# Reading a nanobody interface against a Pseudoalteromonas head-tail connector protein

The target was a head-tail connector protein from Pseudoalteromonas, or possibly one domain of it, and the binder was a 122-residue nanobody.

Target sequence: MLVTTNQAKIQLEIEQDDDYYDEQIPDLIDRATGQVCGDIGRPIFETADQVPEQTEAPIILENLLPYETANLRTACLLQISSLFSNREVETDKPLNKNAAYTTAIKGFKRIIIG

Starting binder sequence: EVQLQASGGGLVQAGGSLRLSCAASGSGYRIYRGAWYRQSPGKERELVAKSVDGITTYADSVKGRFTISNDAAKNTVDLQMNSLKPEDTAVYYCNAKFETKSVFRASILDVWGQGTQVTVSS

Modelled complex:
Amino acid sequence: MLVTTNQAKIQLEIEQDDDYYDEQIPDLIDRATGQVCGDIGRPIFETADQVPEQTEAPIILENLLPYETANLRTACLLQISSLFSNREVETDKPLNKNAAYTTAIKGFKRIIIG
Amino acid sequence: EVQLQASGGGLVQAGGSLRLSCAASGSGYRIYRGAWYRQSPGKERELVAKSVDGITTYADSVKGRFTISNDAAKNTVDLQMNSLKPEDTAVYYCNAKFETKSVFRASILDVWGQGTQVTVSS
């Protein structure tokens, strides 16, 4: 798994024993991970045996180096923050222009030739 | 599906010790929060102890005597009860929150175990 519930709470500055958001956090994790997949143009899987045949450029978490996993997790956590803040109407920092986010996904982006 | 099985209850003399264990069945989930509650006849269920990633909270009446631990590798939530008193007599219930171990379809389950009787005699 890429992001745990506790890691999401730390990112959102929610106390670990505060369960008010526990019903929302799984959806935030799913939506954030989906946004990262869309931005990099590659699907993410836990293990190699989960990858469908003829899948182009999959990311397989079990094969990543620790720093690669940390970068991918950072991108997901930033998306979680963005989605959580935007549920309150306004954002003044578009994530696609965030340097930390852009750097975190840079090595994962799919290169399209042709 | 995930189920919790509580064990370790019984009869013990005051000053004695018991270890309660709560084991999760099922795959694809991990415990991120474990807790033990207790209920005496005629009273509401009360929190005894909880653990979230090693951060523990105890009821004032059990501080220094009880220790909660959860083991993510074994999917267990244990309660070590020392220096037991008659007022610790109750049905003890374990509770745990689980999260999926998958990349997508994240979910949280809040699961309760069956009660186990602890009786502390004078």

Residues are numbered sequentially along each chain, not by an antibody scheme. All structures and changes in binding came from computational predictions of the interface, not from measurements.

In the starting design, the binder's CDR3 made most of the contacts. Its V103 lay against the target's I44, F45 and E46 loop and L61, while F104, A106 and I108 covered helical surface, including T5 and the stretch from D22 to C37. The backbones of binder R105 and A106 hydrogen-bonded to target D30, and binder E99 sat by the target's N-terminus. The binder's K50 and K97 formed salt bridges with target D17, D19 and D22. From CDR1 and CDR2, Y32 met target T5 and D22, V52 met Q16, and D53 met N6.

Each variant was built on, and compared with, the best design so far, called the reference.

## Variant 1: Y32F and S107R

Introduced into the binder, Y32F and S107R improved the predicted affinity. In CDR1, F32 still rested against target T5 but lacked the hydroxyl that had hydrogen-bonded to D22. In CDR3, R107 only grazed target P26, as serine had. Binder D53 also lost its hydrogen bond to target N6, so the contacts do not explain the gain. An added positive charge may suit this acidic surface, but neither change was isolated. Both were carried forward.

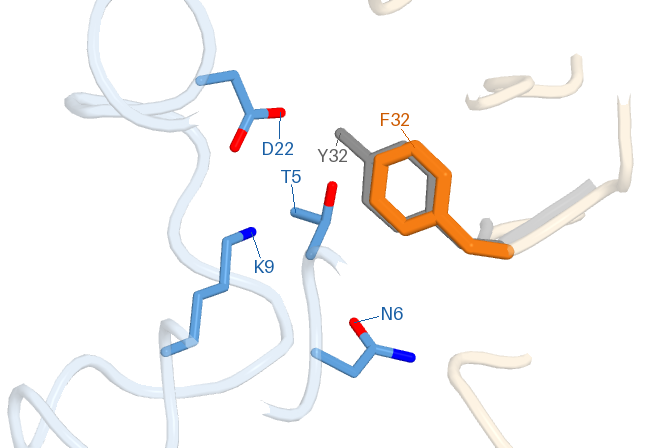
Y32F near target T5, N6, K9 and D22, with the old side chain gray, the new one orange and target residues blue. Throughout, dashed lines are the polar contacts of just the one model drawn; only those that persist from model to model count as bonds in the text.

## Variant 2: I108T

The binder bearing I108T was predicted to engage the target less tightly than the reference. In CDR3, isoleucine had spanned target T5, D22 and P26. The smaller threonine kept P26 and hydrogen-bonded to the D22 backbone, but no longer reached T5. The new bond apparently did not repay the lost contact, and I108 stayed.

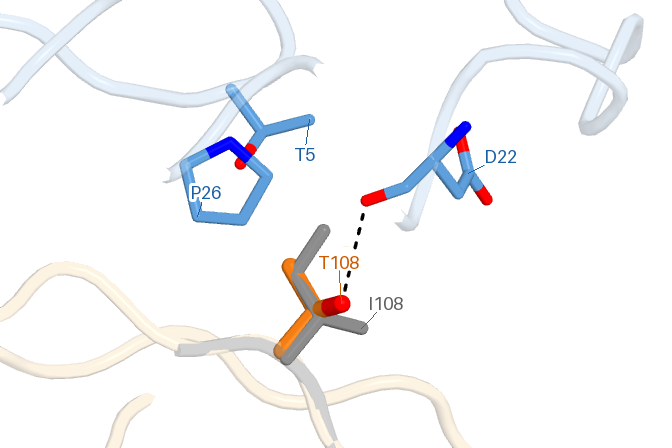
I108T beside target T5, D22 and P26.

## Variant 3: A106R

For the A106R variant, the predicted strength of binding grew. Alanine had touched target P26 and bonded to D30 through its backbone. Arginine kept both, laid its long side chain along I29 and D30, and hydrogen-bonded to the V3 backbone. Nearby contacts shifted too, with binder R30 reaching target M1 and binder V103 leaving L61. A long, positively charged side chain probably suited this site by covering more of the helix beside an acidic residue. A106R joined the reference.

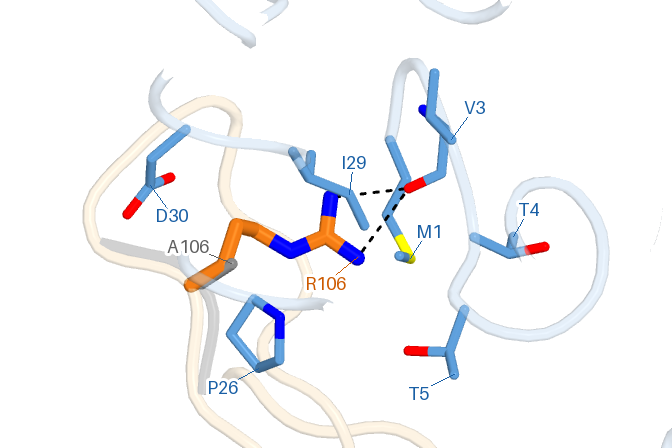
A106R among target residues including V3, P26, I29 and D30.

## Variant 4: V103F and R105T

Together, V103F and R105T severely compromised the predicted affinity. Binder V103 had nestled against target I44, F45 and E46, and the R105 backbone had bonded to D30. The variant could not be placed reliably on the target, leaving no new contacts to read. Phenylalanine may have been too bulky, or branched threonine may have distorted CDR3. Neither was kept.

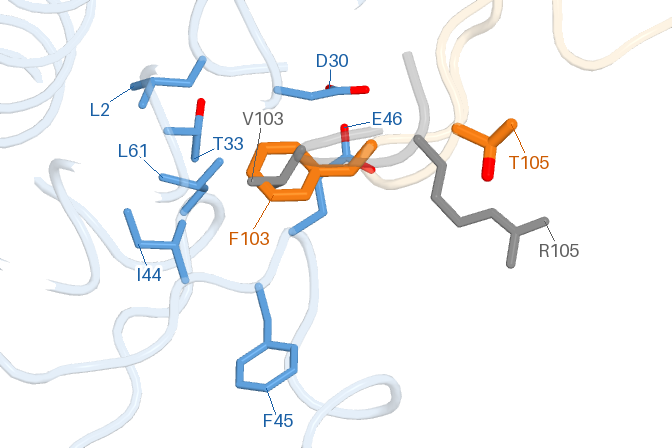
V103F and R105T near target D30, I44, F45 and E46.

## Variant 5: S102T and R106K

With S102T and R106K, the binder was expected to engage the target about as tightly as the reference. Binder T102 brushed target E46, as serine had, and also M1. K106 kept arginine's contacts with target P26, I29 and D30 but lost the bond to V3, while binder R33 gained one to the Q16 backbone. Length and charge at 106 may therefore matter more than the V3 bond, although other shifts could have compensated. The reference was unchanged.

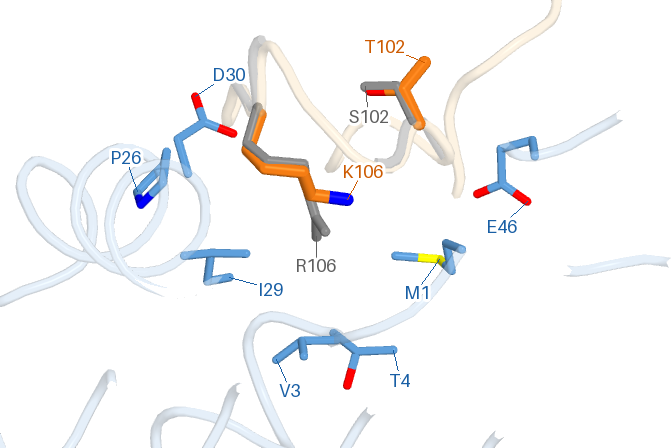
R106K and S102T with target M1, V3, P26, I29, D30 and E46.

## Variant 6: F104Y and I108Y

For the F104Y and I108Y variant, modelled binding strength shrank sharply. Binder F104 had lain across target D30, T33, G34 and C37. Tyrosine left that helical patch for I44, hydrogen-bonding to its backbone. Y108 likewise gave up target T5 and P26, touching D22 and E23 instead. Either displacement could have been costly, and both changes were dropped.

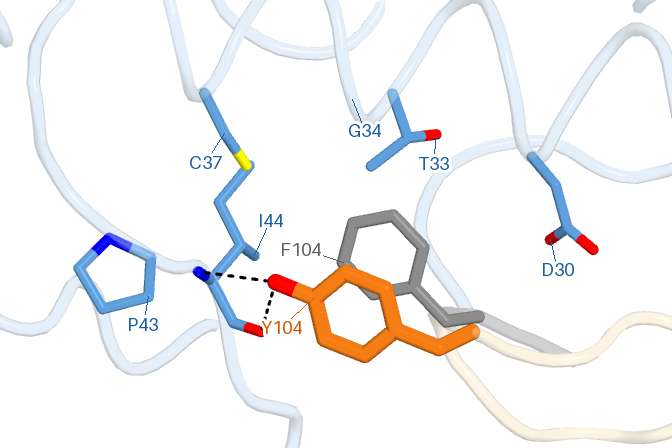
F104Y near target D30, T33, G34, C37 and I44.

## Variant 7: F32P and D53F

Introducing F32P and D53F left the predicted affinity far lower. Binder F32 had contacted target T5, and D53 had hydrogen-bonded to N6, but no dependable arrangement emerged for the variant. Proline restricts the backbone and may have reshaped CDR1, while phenylalanine has no side-chain group to preserve the N6 bond. Their effects could not be separated, and the reference stood.

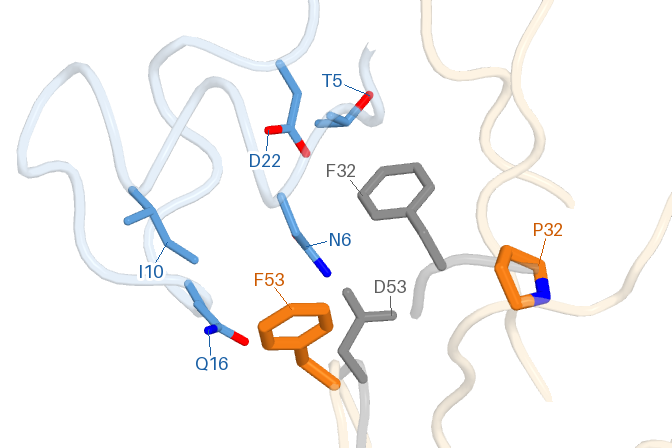
D53F and F32P, laid onto the earlier design's pose, near target T5, N6, Q16 and D22.

## Variant 8: F104M

The binder carrying F104M was predicted to hold the target about as tightly as the reference. Methionine retained target D30 and T33 while giving up G34 and C37. An aromatic ring thus seemed dispensable, provided a hydrophobic side chain could still lie along the helix. With no gain, F104 remained.

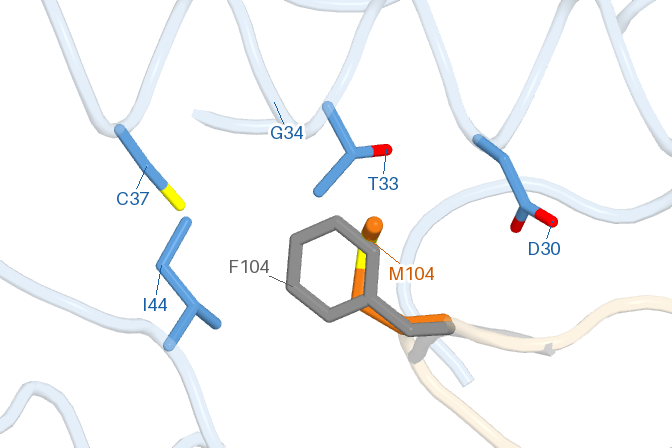
F104M beside target D30, T33, G34 and C37.

## Variant 9: K101F

For the K101F variant, computed binding strength fell. Both lysine and phenylalanine at this CDR3 position touched target M1, so the contacts do not account for the decline. Losing a positive charge near an acidic target is one possible reason. K101 was retained.

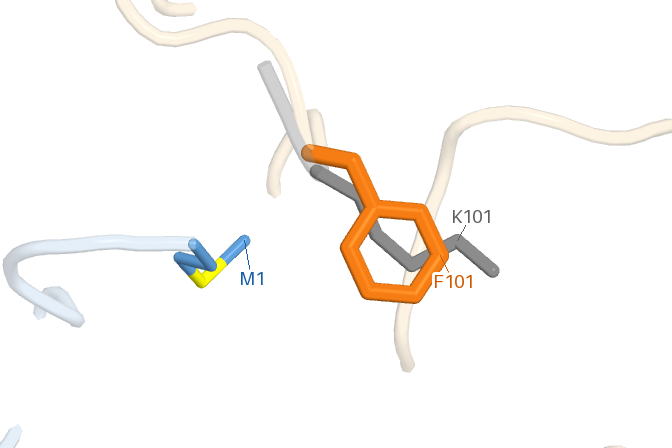
K101F next to target M1.

## Variant 10: R33Y and R105I

Placed in the binder, R33Y and R105I greatly weakened the predicted affinity, and the complex could not be modelled with confidence. Binder R33, in CDR1, had only skimmed target D19, and R105 had bonded to D30 through its backbone. The pair removed positive charge and put a branched residue into CDR3, either of which might have mattered. Both were discarded.

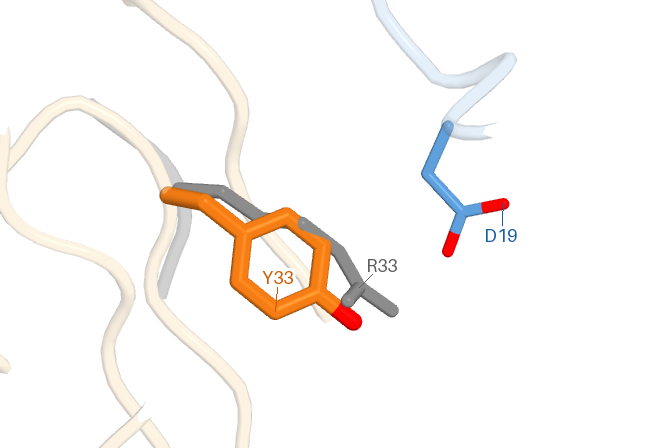
R33Y near target D19.

## Variant 11: F32Y and R106A

The binder bearing F32Y and R106A, both returns to starting residues, was predicted to engage the target far less tightly than the reference. Y32 regained its hydrogen bond to target D22, but A106 lost V3, I29 and the side-chain contact with D30. Binder R30 and K101 also came away from target M1. Given variant 3, losing arginine probably explained at least part of the drop. The reference kept F32 and R106.

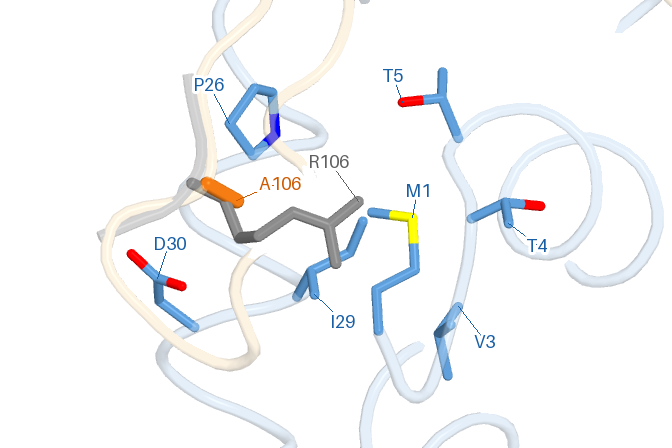
R106A among target residues including M1, V3, P26, I29 and D30.

## Variant 12: S102P

For the S102P variant, predicted binding strength dropped steeply. Serine had only brushed target E46, and proline made no lasting contact. So small a contact hardly explains so large a loss. More likely, proline's rigid ring and missing backbone NH disturbed the CDR3 turn leading into V103 and F104. Serine stayed.

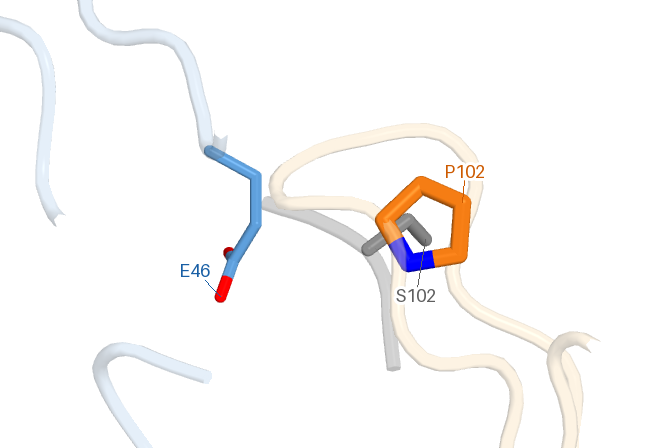
S102P near target E46.

## Variant 13: D53Y

Introduced into CDR2, D53Y roughly conserved the predicted affinity. Tyrosine stayed against target N6 without aspartate's hydrogen bond, and neighboring binder V52 picked up target D17. The position evidently had room for a ring, which hints that proline was the larger problem in variant 7. The change was not carried forward.

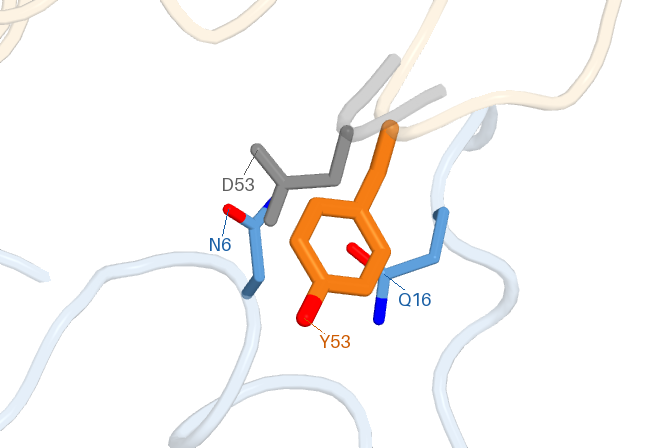
D53Y beside target N6 and Q16.

## Variant 14: E99T and F104L

With E99T and F104L, the binder was expected to engage the target much less tightly than the reference, and its placement became uncertain. Binder E99 had touched target M1, T4 and T5, hydrogen-bonding to both the backbone and side chain of T5. Threonine was probably too short to do the same, and leucine may have fitted the helix less well than F104. Neither was isolated, and neither was kept.

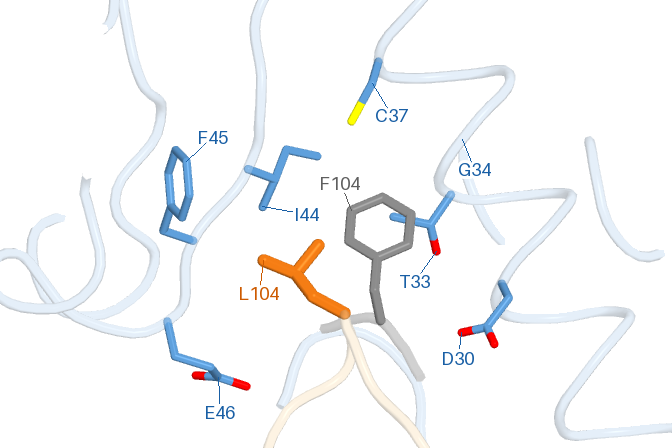
F104L, laid onto the earlier design's pose, near target D30, T33, G34, C37 and I44.

## Variant 15: R105Y

For the R105Y variant, modelled binding strength persisted at about the same level. Tyrosine made the same backbone hydrogen bond to target D30 as arginine. This position appeared to work through its main chain, with no particular need for a charge. The reference retained R105.

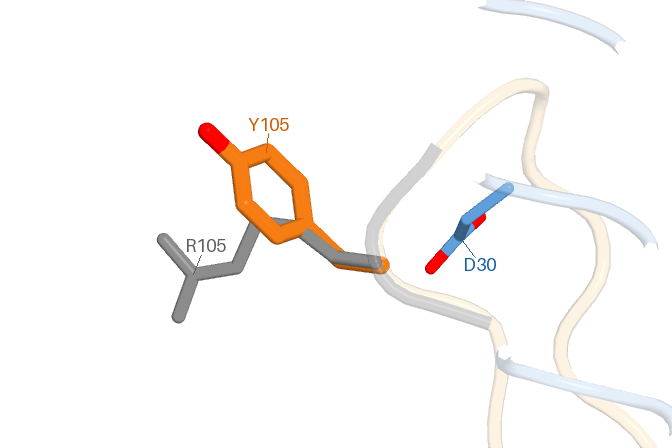
R105Y next to target D30.

## Variant 16: R33N and F104H

Combined, R33N and F104H badly compromised the predicted affinity, leaving no trustworthy model of the complex. Asparagine removed the binder's positive charge near target D19, while histidine put a more polar ring where F104 had covered T33, G34 and C37. Either could have been responsible, and the reference stood.

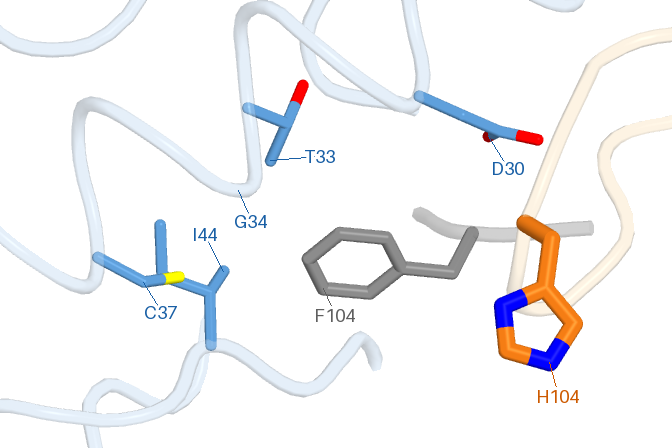
F104H, laid onto the earlier design's pose, near target D30, T33, G34 and C37.

## Variant 17: E99V and V103I

The binder bearing E99V and V103I was predicted to engage the target far more weakly than the reference, with no well-defined position. Valine's side chain could not reproduce E99's hydrogen bonds to target T5, and isoleucine added bulk against the I44 to E46 loop. Losing E99, as in variant 14, was a plausible cause, though not an isolated one. Both changes were dropped.

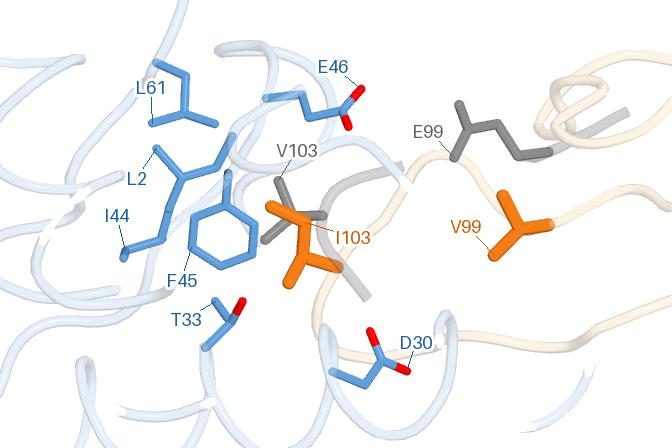
V103I and E99V, with target residues including I44, F45 and E46.

## Variant 18: F104I

For the F104I variant, computed binding strength shrank drastically. Isoleucine merely grazed target D30 and lost T33, G34 and C37. Since methionine had been tolerated, hydrophobicity alone was apparently not enough: a shorter side chain, branched near the backbone, seemed unable to reach along the helix. F104 stayed.

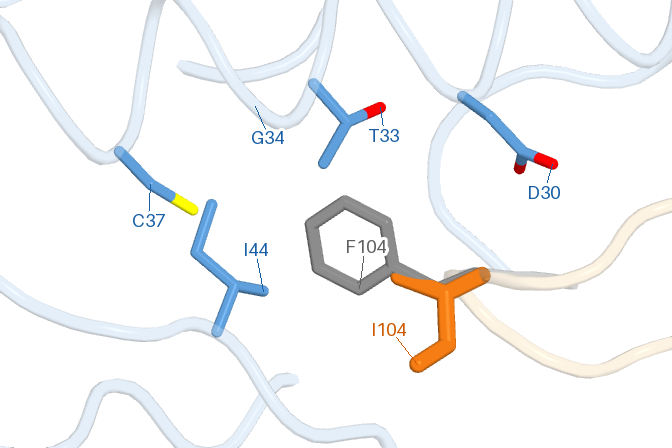
F104I beside target D30, T33, G34 and C37.

## Variant 19: V52I and I108N

Introduced together, V52I and I108N improved the predicted affinity. In CDR2, I52 contacted target Q16, as valine had. N108 kept target P26 and hydrogen-bonded to both T5 and the D22 backbone, while binder F32 gained a backbone bond to N6. Unlike threonine in variant 2, asparagine stayed in touch with T5, which may explain the difference, although V52I could also have contributed. Both changes were carried forward.

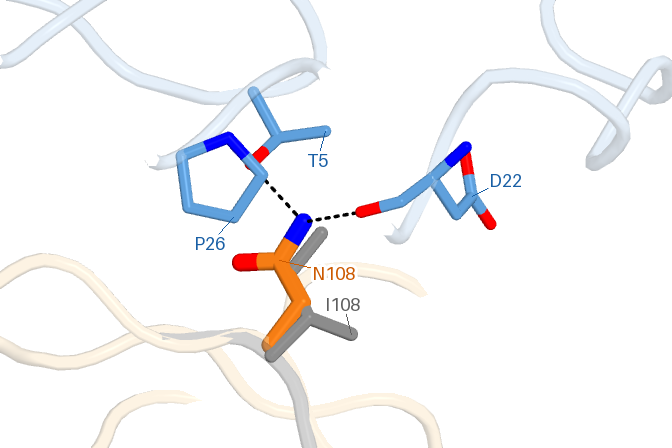
I108N beside target T5, D22 and P26.

## The final design

Variant 19 was the best overall. It carried Y32F, V52I, A106R, S107R and I108N, had a confidently modelled interface, and was predicted to bind far better than the starting design.

Final binder sequence: EVQLQASGGGLVQAGGSLRLSCAASGSGYRIFRGAWYRQSPGKERELVAKSIDGITTYADSVKGRFTISNDAAKNTVDLQMNSLKPEDTAVYYCNAKFETKSVFRRRNLDVWGQGTQVTVSS

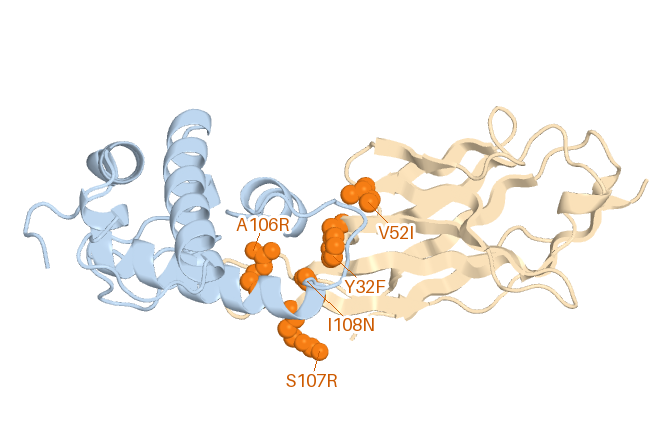
The whole final complex, with the target pale blue, the binder pale orange and side chains that differ from the start as orange spheres.

## What this target wants from a binder

The predictions favor a CDR3 that lies closely along the target helix carrying P26, D30 and T33. Binder position 104 needs a hydrophobic side chain with reach, either phenylalanine or methionine. Position 106 favors a long, positive one, arginine or possibly lysine, and shares the backbone bonding to target D30 with the more permissive position 105. At 108, the favored residues bridge target T5 and D22, through isoleucine's nonpolar contact or asparagine's hydrogen bonds.

Around this core, the models support keeping binder K101 and the K50 and K97 salt bridges to the target's acidic patch, although those bridges were never varied. E99, V103 and R33 also seem worth preserving, but were only changed in pairs. Position 53 accepted either aspartate or tyrosine.

The predictions argue against proline at 102, isoleucine at 104, threonine at 108 and phenylalanine at 101, and less certainly against proline at 32 or branched residues at 105. Across these variants, a new hydrogen bond was no guarantee of better predicted binding when it came at the cost of surface the binder already covered.